Biochemist: An aspartate juts from a loop at this site, with binder arginines on hand to meet it. The target is a helix-turn-helix domain-containing protein from Paenibacillus, and the binder is a nanobody, numbered sequentially along its chain.

Target: MDFNEYTLHCKLDNILKEHGISVLKLSKEIGHRRTTIMELMHNTTMEKKKISAALIMKLCLYFDLSHNDLFEVRRKV

Starting nanobody: QVQLQESGGGSVQAGGSLTLSCAASGYTKGIVRIGWFRQAPGKENEGVAAIRSYSGRTTYADSVKGRFTISRDNAKDTVYLRMNSLKPEDTAIYYCASRLPGSKYPDEYNYWGQGTQVTVSS

Co-folded model of the target and the binder:
């Protein structure tokens, strides 16, 4: 398996758009830094990013998701 | 604000079928889950089925698995509960409810419909 052919993609941008929730509102309601939320929305530095279990839990609870709804493995283009 | 209106209730013989509808209006983009609940006389309110807005994933109470199906029509903001093989024990007032983001408790629902009666005769 060549892991370098794959990346982890976060679907948070689509989830925010579908529910009409702003980054500011989400940041305030889950108590998490706006910067970190923005990085997930834009999938910035995903190859080396460390994502806290607490943040994953907060996003899943807030939007009623399982982890598969929030993340997917994608082949690099 | 979300408004929910149930319809499709009525009387049916045991073994029969009914389909309930839950029409949502207002701030429907905010809905993350719609659930069906029921309350029989002298019993507590129980969850029957739920559908999650983003994934479409469904869950069912053990008592209705294989007999009831929850589904949705996103174009109409409508959720359905198809009830097959109905039993007298299914007699209850059925409610739809909606959950919005940021609800404090895992099974909390923020907006509720008025209820529709389902009566199953022997």
């Amino acid at each position: 398996m060549d892991f370098n052919e794959y990346t982890l993609h976060c679907k948070l941008d689509n989830i925010l758009k579908e529910h009409g929730i702003s980054v500011l509102k989400l940041s305030k309601e889950i108590g998490h830094r706006r910067t970190t939320i923005m990085e997930l929305m834009h999938n910035t530095t995903m190859e080396k990013k460390k994502i806290s279990a607490a943040l994953i839990m907060k996003l899943c609870l807030y939007f009623d998701l399982s982890h598969n709804d929030l993340f997917e493995v994608r082949r690099k283009v | 604000q979300v408004q929910l209106q149930e319809s499709g209730g009525g009387s049916v013989q045991a073994g029969g079928s009914l389909t309930l509808s839950c029409a949502a209006s207002g701030y429907t983009k905010g809905i993350v889950r719609i659930g069906w609940f029921r309350q029989a006389p002298g019993k507590e309110n129980e969850g029957v089925a739920a559908i999650r807005s983003y994934s479409g994933r469904t869950t069912y109470a053990d008592s209705v698995k294989g007999r009831f199906t929850i589904s949705r029509d996103n174009a109409k903001d409508t959720v359905y509960l198809r009830m097959n093989s109905l039993k007298p024990e299914d007699t209850a007032i059925y409610y739809c409810a909606s959950r919005l983001p940021g609800s404090k408790y895992p099974d909390e629902y923020n907006y509720w419909g008025q209820g529709t009666q389902v009566t199953v005769s022997s």

Structural biologist: That is the target's Asp64, near His19, Tyr62 and Asp69. All structures and binding effects here are predictions, presumably reasonable guesses but not measurements.

Biochemist: The first step mutates the nanobody with R52D, S55N and R99V. In CDR2, Arg52 forms a salt bridge with Asp64 and Ser55 grazes Asp69, while Arg99 in CDR3 brushes the target's Leu61. Do these cost us any binding?

Structural biologist: Yes, predicted binding falls sharply, and no reliable pose emerges. An aspartate facing Asp64 probably turns attraction into repulsion, though the other mutations may contribute.

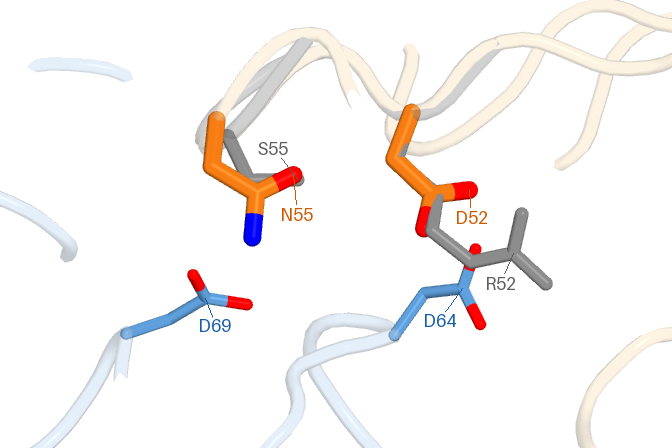
R52D and S55N laid onto the earlier pose near Asp64 and Asp69, with old side chains gray, new ones orange and target residues blue. Only one of the repeated predictions is pictured each time, with dashes for its possible hydrogen bonds; only those that persist from model to model count as bonds in the text.

Biochemist: Next, R33K, R52G and Y54R. Arg33 in CDR1 pairs with Asp64, as Arg52 does, and Tyr54 lies against the target's Ile15, Leu65 and Asp69. I claim this variant binds better. Agree?

Structural biologist: Disagree; it is predicted to bind far worse, with no trustworthy placement. Lysine keeps the charge, but glycine cannot form a salt bridge, and arginine may suit the greasy Ile15 and Leu65 poorly.

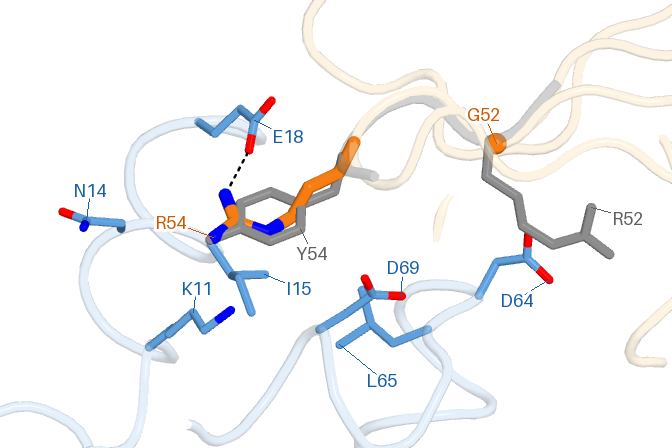
Y54R and R52G, with target residues including Ile15, Asp64, Leu65 and Asp69.

Biochemist: R33Y and P101A replace an Asp64 partner and the CDR3 proline resting on Tyr62. Does the variant retain, exceed or fall short of the working design's binding?

Structural biologist: It falls far short in the prediction, and its position is uncertain. Tyrosine lacks the charge to complement Asp64, and alanine offers Tyr62 less surface; either could matter.

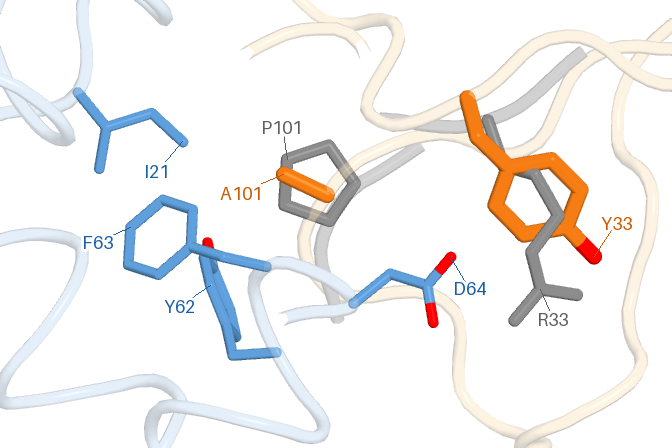
P101A and R33Y near the target's Ile21, Tyr62, Phe63 and Asp64.

Biochemist: Take V32N, R33H and P101I. Val32 nestles against the target's His19, Phe63 and Asp64, while Arg33 pairs with Asp64 and Pro101 touches Tyr62. Would binding suffer?

Structural biologist: Yes, it is expected to suffer, and the pose is unresolved. Asparagine is polar for a spot beside Phe63, and a mostly neutral histidine probably cannot stand in for arginine.

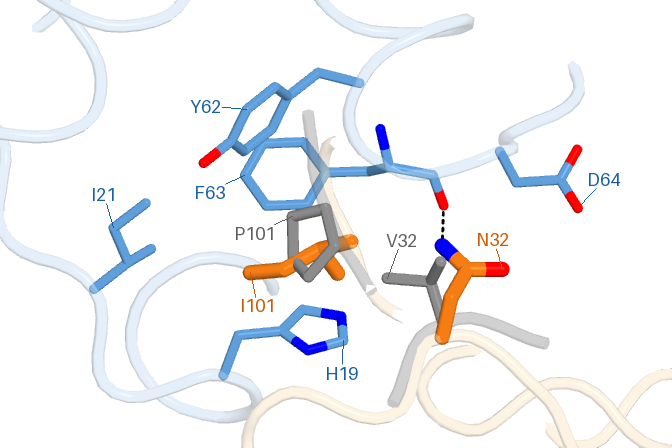
V32N and P101I beside the target's His19, Tyr62, Phe63 and Asp64.

Biochemist: I31Y and V32L enlarge Ile31, which only skims His19, and Val32, which also meets Phe63 and Asp64. Is there a cost?

Structural biologist: Yes, modelled binding drops, without a dependable pose. Leucine is still hydrophobic, so size or shape may be the trouble, at either position.

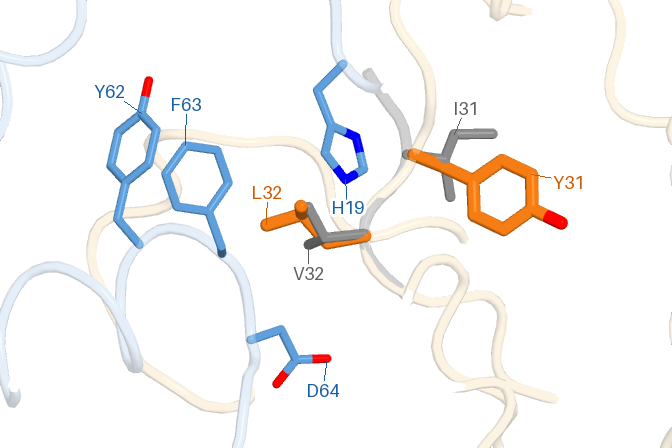
V32L and I31Y with the target's His19, Tyr62, Phe63 and Asp64.

Biochemist: Now K29L, V32Y and R99M. Lys29 leans on His19 and hydrogen-bonds to it through its own backbone, Val32 sits by His19 and Phe63, and Arg99 is at Leu61's edge. Suppose I call this a better binder.

Structural biologist: I disagree; the prediction is much worse and gives no clear pose. Tyrosine may crowd the valine's space. Every Val32 replacement so far fares badly, but always alongside other mutations.

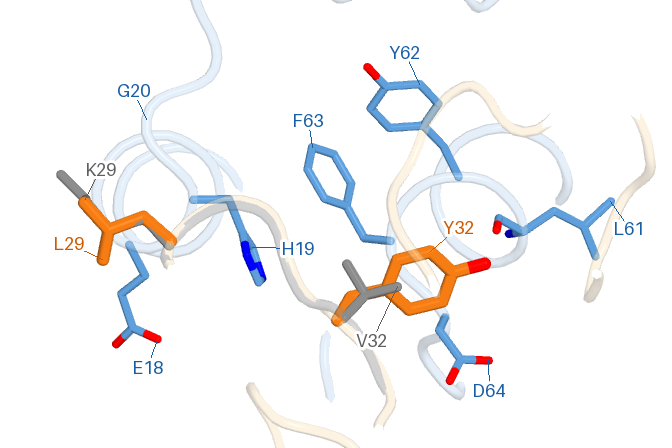
V32Y and K29L laid onto the earlier pose, near target residues including His19, Phe63 and Asp64.

Biochemist: S55D and R57K change the serine grazing Asp69 and an arginine that hydrogen-bonds to the target's Ser66 and forms a salt bridge with Asp69. Is binding retained, exceeded or reduced?

Structural biologist: Reduced, as computed, with the pose in doubt. The new aspartate may repel Asp69, and lysine may not reproduce arginine's reach and hydrogen-bond geometry.

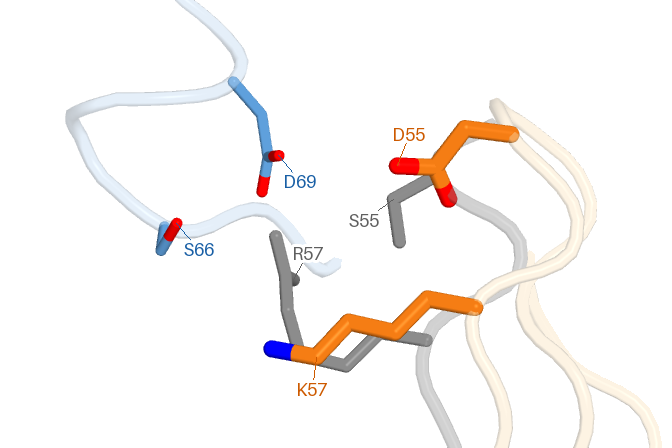
S55D and R57K near the target's Ser66 and Asp69.

Biochemist: With G30S and P101L, we change a glycine that brushes His19 and the proline on Tyr62. Would binding suffer?

Structural biologist: No, it is predicted to improve, and this becomes the working design. Leu101 reaches His19 and Phe63 as well as Tyr62. Ser30 makes no lasting contact, and the nanobody's Tyr27 loses its hydrogen bond to the His19 backbone. Fuller coverage of those rings is the likely gain, though the mutations aren't tested separately.

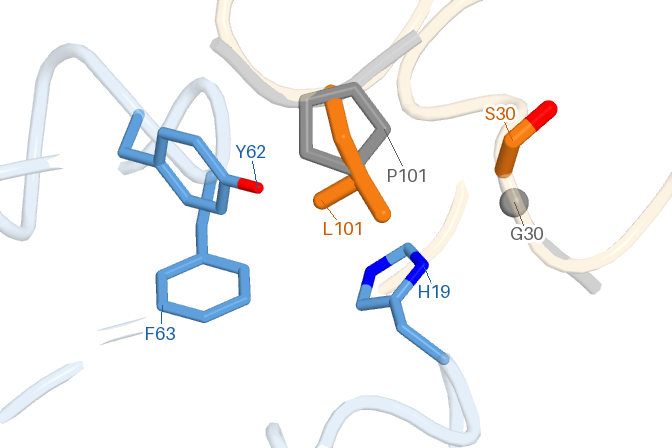
P101L and G30S with the target's His19, Tyr62 and Phe63.

Biochemist: Then Y27F, R57N and G102L. Tyr27 now has no stable contact, Arg57 holds Ser66 and Asp69, and Gly102 makes a backbone-to-backbone hydrogen bond with Tyr62. Do we lose anything?

Structural biologist: Yes, a great deal of predicted binding, and no convincing pose remains. Asparagine gives up the charge facing Asp69, and leucine may restrict a loop shape that glycine allows.

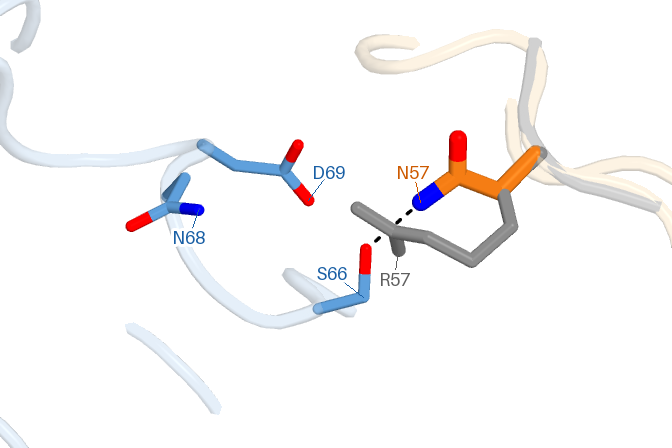
R57N near the target's Ser66, Asn68 and Asp69.

Biochemist: P106Y alone replaces a CDR3 proline that has no consistent contact with the target. My claim is that it binds better. Agree?

Structural biologist: Agree, it is modelled to bind better, and it joins the working design. Tyr106 lies on Leu61 and hydrogen-bonds to Asp64. Arg33 now also packs against Asp64, and Arg99 bonds to the Leu61 backbone, while the Arg57–Ser66 and Gly102–Tyr62 hydrogen bonds go. Tyrosine seems to suit this spot by offering a ring to the leucine and a hydroxyl to the aspartate.

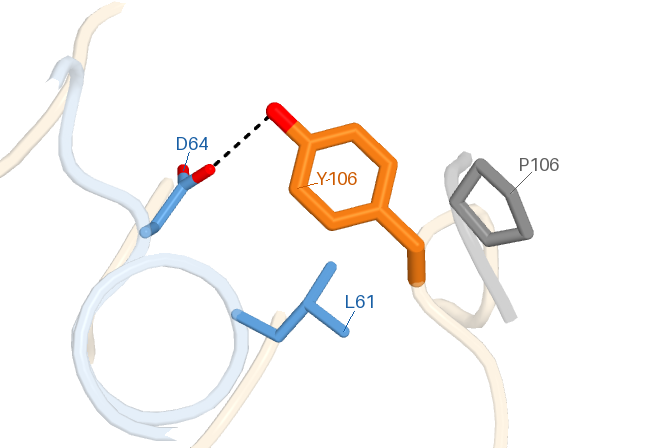
P106Y with the target's Leu61 and Asp64.

Biochemist: Y105G removes the neighboring ring, which doesn't steadily touch the target. Does it match, beat or trail the working design?

Structural biologist: It trails in predicted binding. Gly105 makes no stable contact either, but the Arg99–Leu61 and Tyr106–Asp64 hydrogen bonds vanish. The Gly102 bond returns and the nanobody's Lys76 pairs with the target's Glu18, without making up the loss. I infer that Tyr105 helps hold CDR3 in shape.

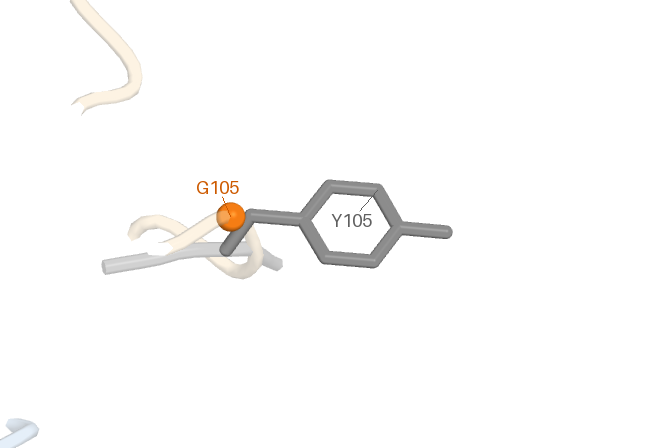
Y105G, with no target residue close enough to be drawn.

Biochemist: R33N and R52E swap out the arginines that both press on Asp64 and pair with its charge. Would binding be hurt?

Structural biologist: Yes, badly, by the prediction, and the nanobody has no reliable placement. Losing the positive charges and setting a glutamate beside Asp64 is the likely cause, echoing the variant with R52D.

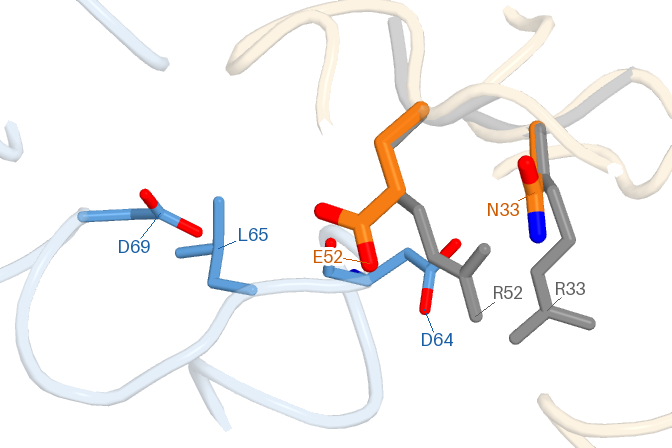
R52E and R33N laid onto the earlier pose near the target's Asp64, Leu65 and Asp69.

Biochemist: Consider I34T, L101Y and N110D. Ile34 and Asn110 have no regular target contact, and Leu101 covers His19, Tyr62 and Phe63. Any cost?

Structural biologist: No, predicted binding rises, and all three enter the working design. Tyr101 keeps His19 and Tyr62 and trades Phe63 for Ile21. Tyr27 bonds to the backbone of the target's Gly20, Val32 settles against His19, and Tyr106 adds packing on Asp64. Thr34 and Asp110 still make no steady contact. A broad ring plausibly fits this patch well, but indirect help from those two is possible.

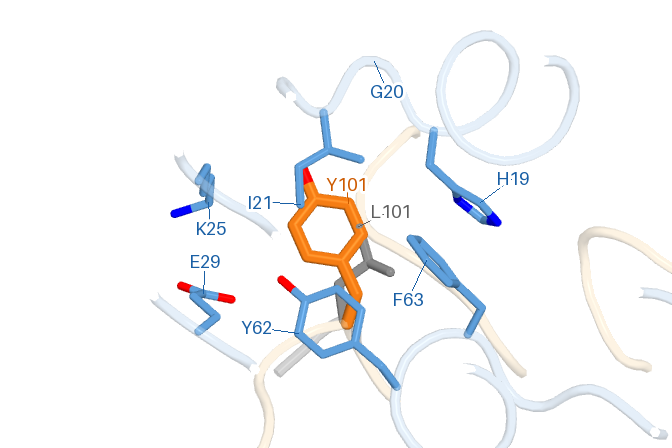
L101Y among target residues including His19, Ile21, Tyr62 and Phe63.

Biochemist: Y101Q and Y106T replace the ring on His19, Ile21 and Tyr62 and the ring on Leu61 and Asp64. I claim a better binder. Your view?

Structural biologist: Disagree; it is expected to bind much worse. Gln101 keeps only Tyr62, Thr106 just grazes Leu61, and Arg52 stops packing on Asp64. Arg99 gains a salt bridge with Asp64 and the Gly102 bond reappears, but these apparently cannot replace the aromatic surface.

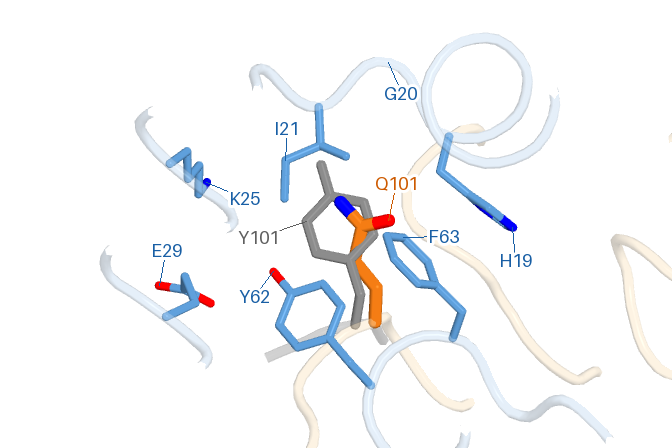
Y101Q with target residues including His19, Ile21 and Tyr62.

Biochemist: Y101P and Y106P turn those same rings, on the His19 patch and on Leu61 and Asp64, back into prolines. Is binding kept, exceeded or lowered?

Structural biologist: Greatly lowered, as modelled. Pro101 touches only Tyr62, Pro106 loses hold of the target, and Arg99's bond to Leu61 goes. Proline presumably lacks the reach, and the other mutations carried forward do not compensate.

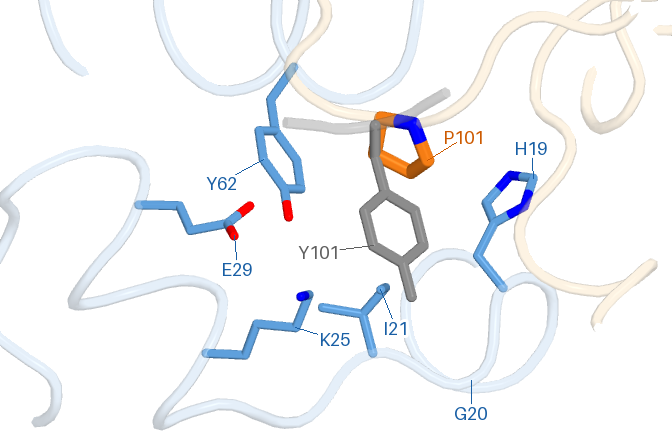
Y101P with target residues including His19, Ile21 and Tyr62.

Biochemist: Y54Q changes the CDR2 tyrosine now spread over the target's Ile15, Glu18, Leu65 and Asp69. Would binding suffer?

Structural biologist: Yes, the predicted loss is large. Gln54 still touches Ile15 and Leu65 and hydrogen-bonds to Glu18 and His19, but it leaves Asp69. Tyr101 picks up Phe63, while the Tyr27–Gly20 bond and Val32's packing on His19 disappear. The new hydrogen bonds seem a poor trade for a broad ring, and this mutation stands alone, so the effect belongs to it.

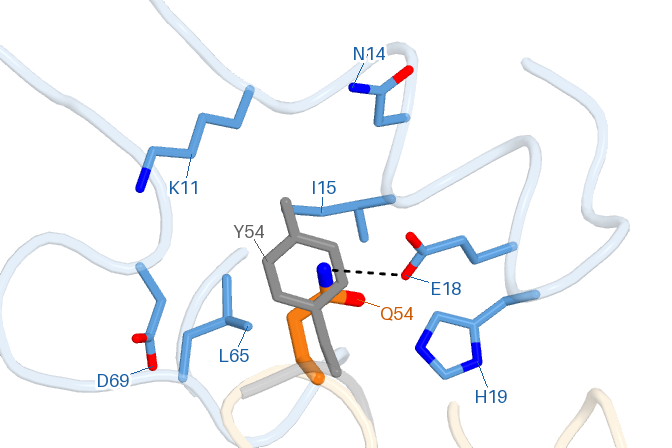
Y54Q among target residues including Ile15, Glu18, His19, Leu65 and Asp69.

Biochemist: Which design is best overall?

Structural biologist: The one carrying G30S, I34T, P101Y, P106Y and N110D. It is predicted to bind far better than the start, though confidence in its interface is only moderate.

Final nanobody: QVQLQESGGGSVQAGGSLTLSCAASGYTKSIVRTGWFRQAPGKENEGVAAIRSYSGRTTYADSVKGRFTISRDNAKDTVYLRMNSLKPEDTAIYYCASRLYGSKYYDEYDYWGQGTQVTVSS

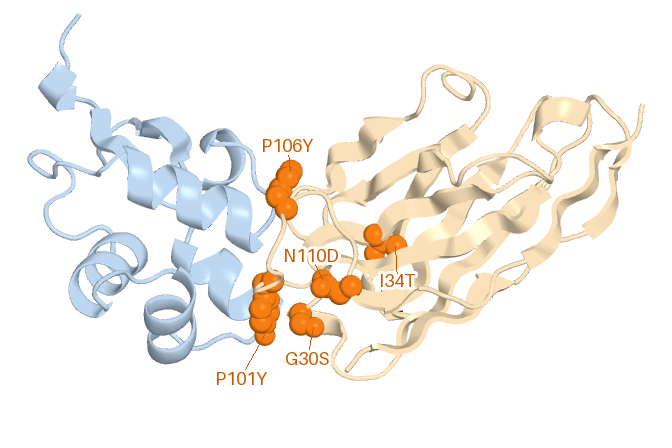
The final complex, target pale blue and nanobody pale orange, with side chains that differ from the start as orange spheres.

Biochemist: So what does this target want from a binder?

Structural biologist: The predictions favor positive charge at its aspartates and aromatic rings on the surfaces around them. On the nanobody, that means Arg33 and Arg52 at Asp64, Arg57 at Asp69, Tyr54 over Ile15 and Leu65, Tyr101 across His19, Ile21 and Tyr62, and Tyr106 between Leu61 and Asp64. Compact Val32 fits by His19 and Phe63, while Tyr27, Lys29 and Arg99 add hydrogen bonds involving backbone atoms. The evidence is cleanest for the tyrosines at 54 and 106 and for Tyr105, the apparent loop support, since each is tested by a single mutation.

The predictions disfavor acidic residues facing Asp64 or Asp69, bulky or polar replacements for Val32, and trading those tyrosines for smaller side chains, even ones that bring new hydrogen bonds.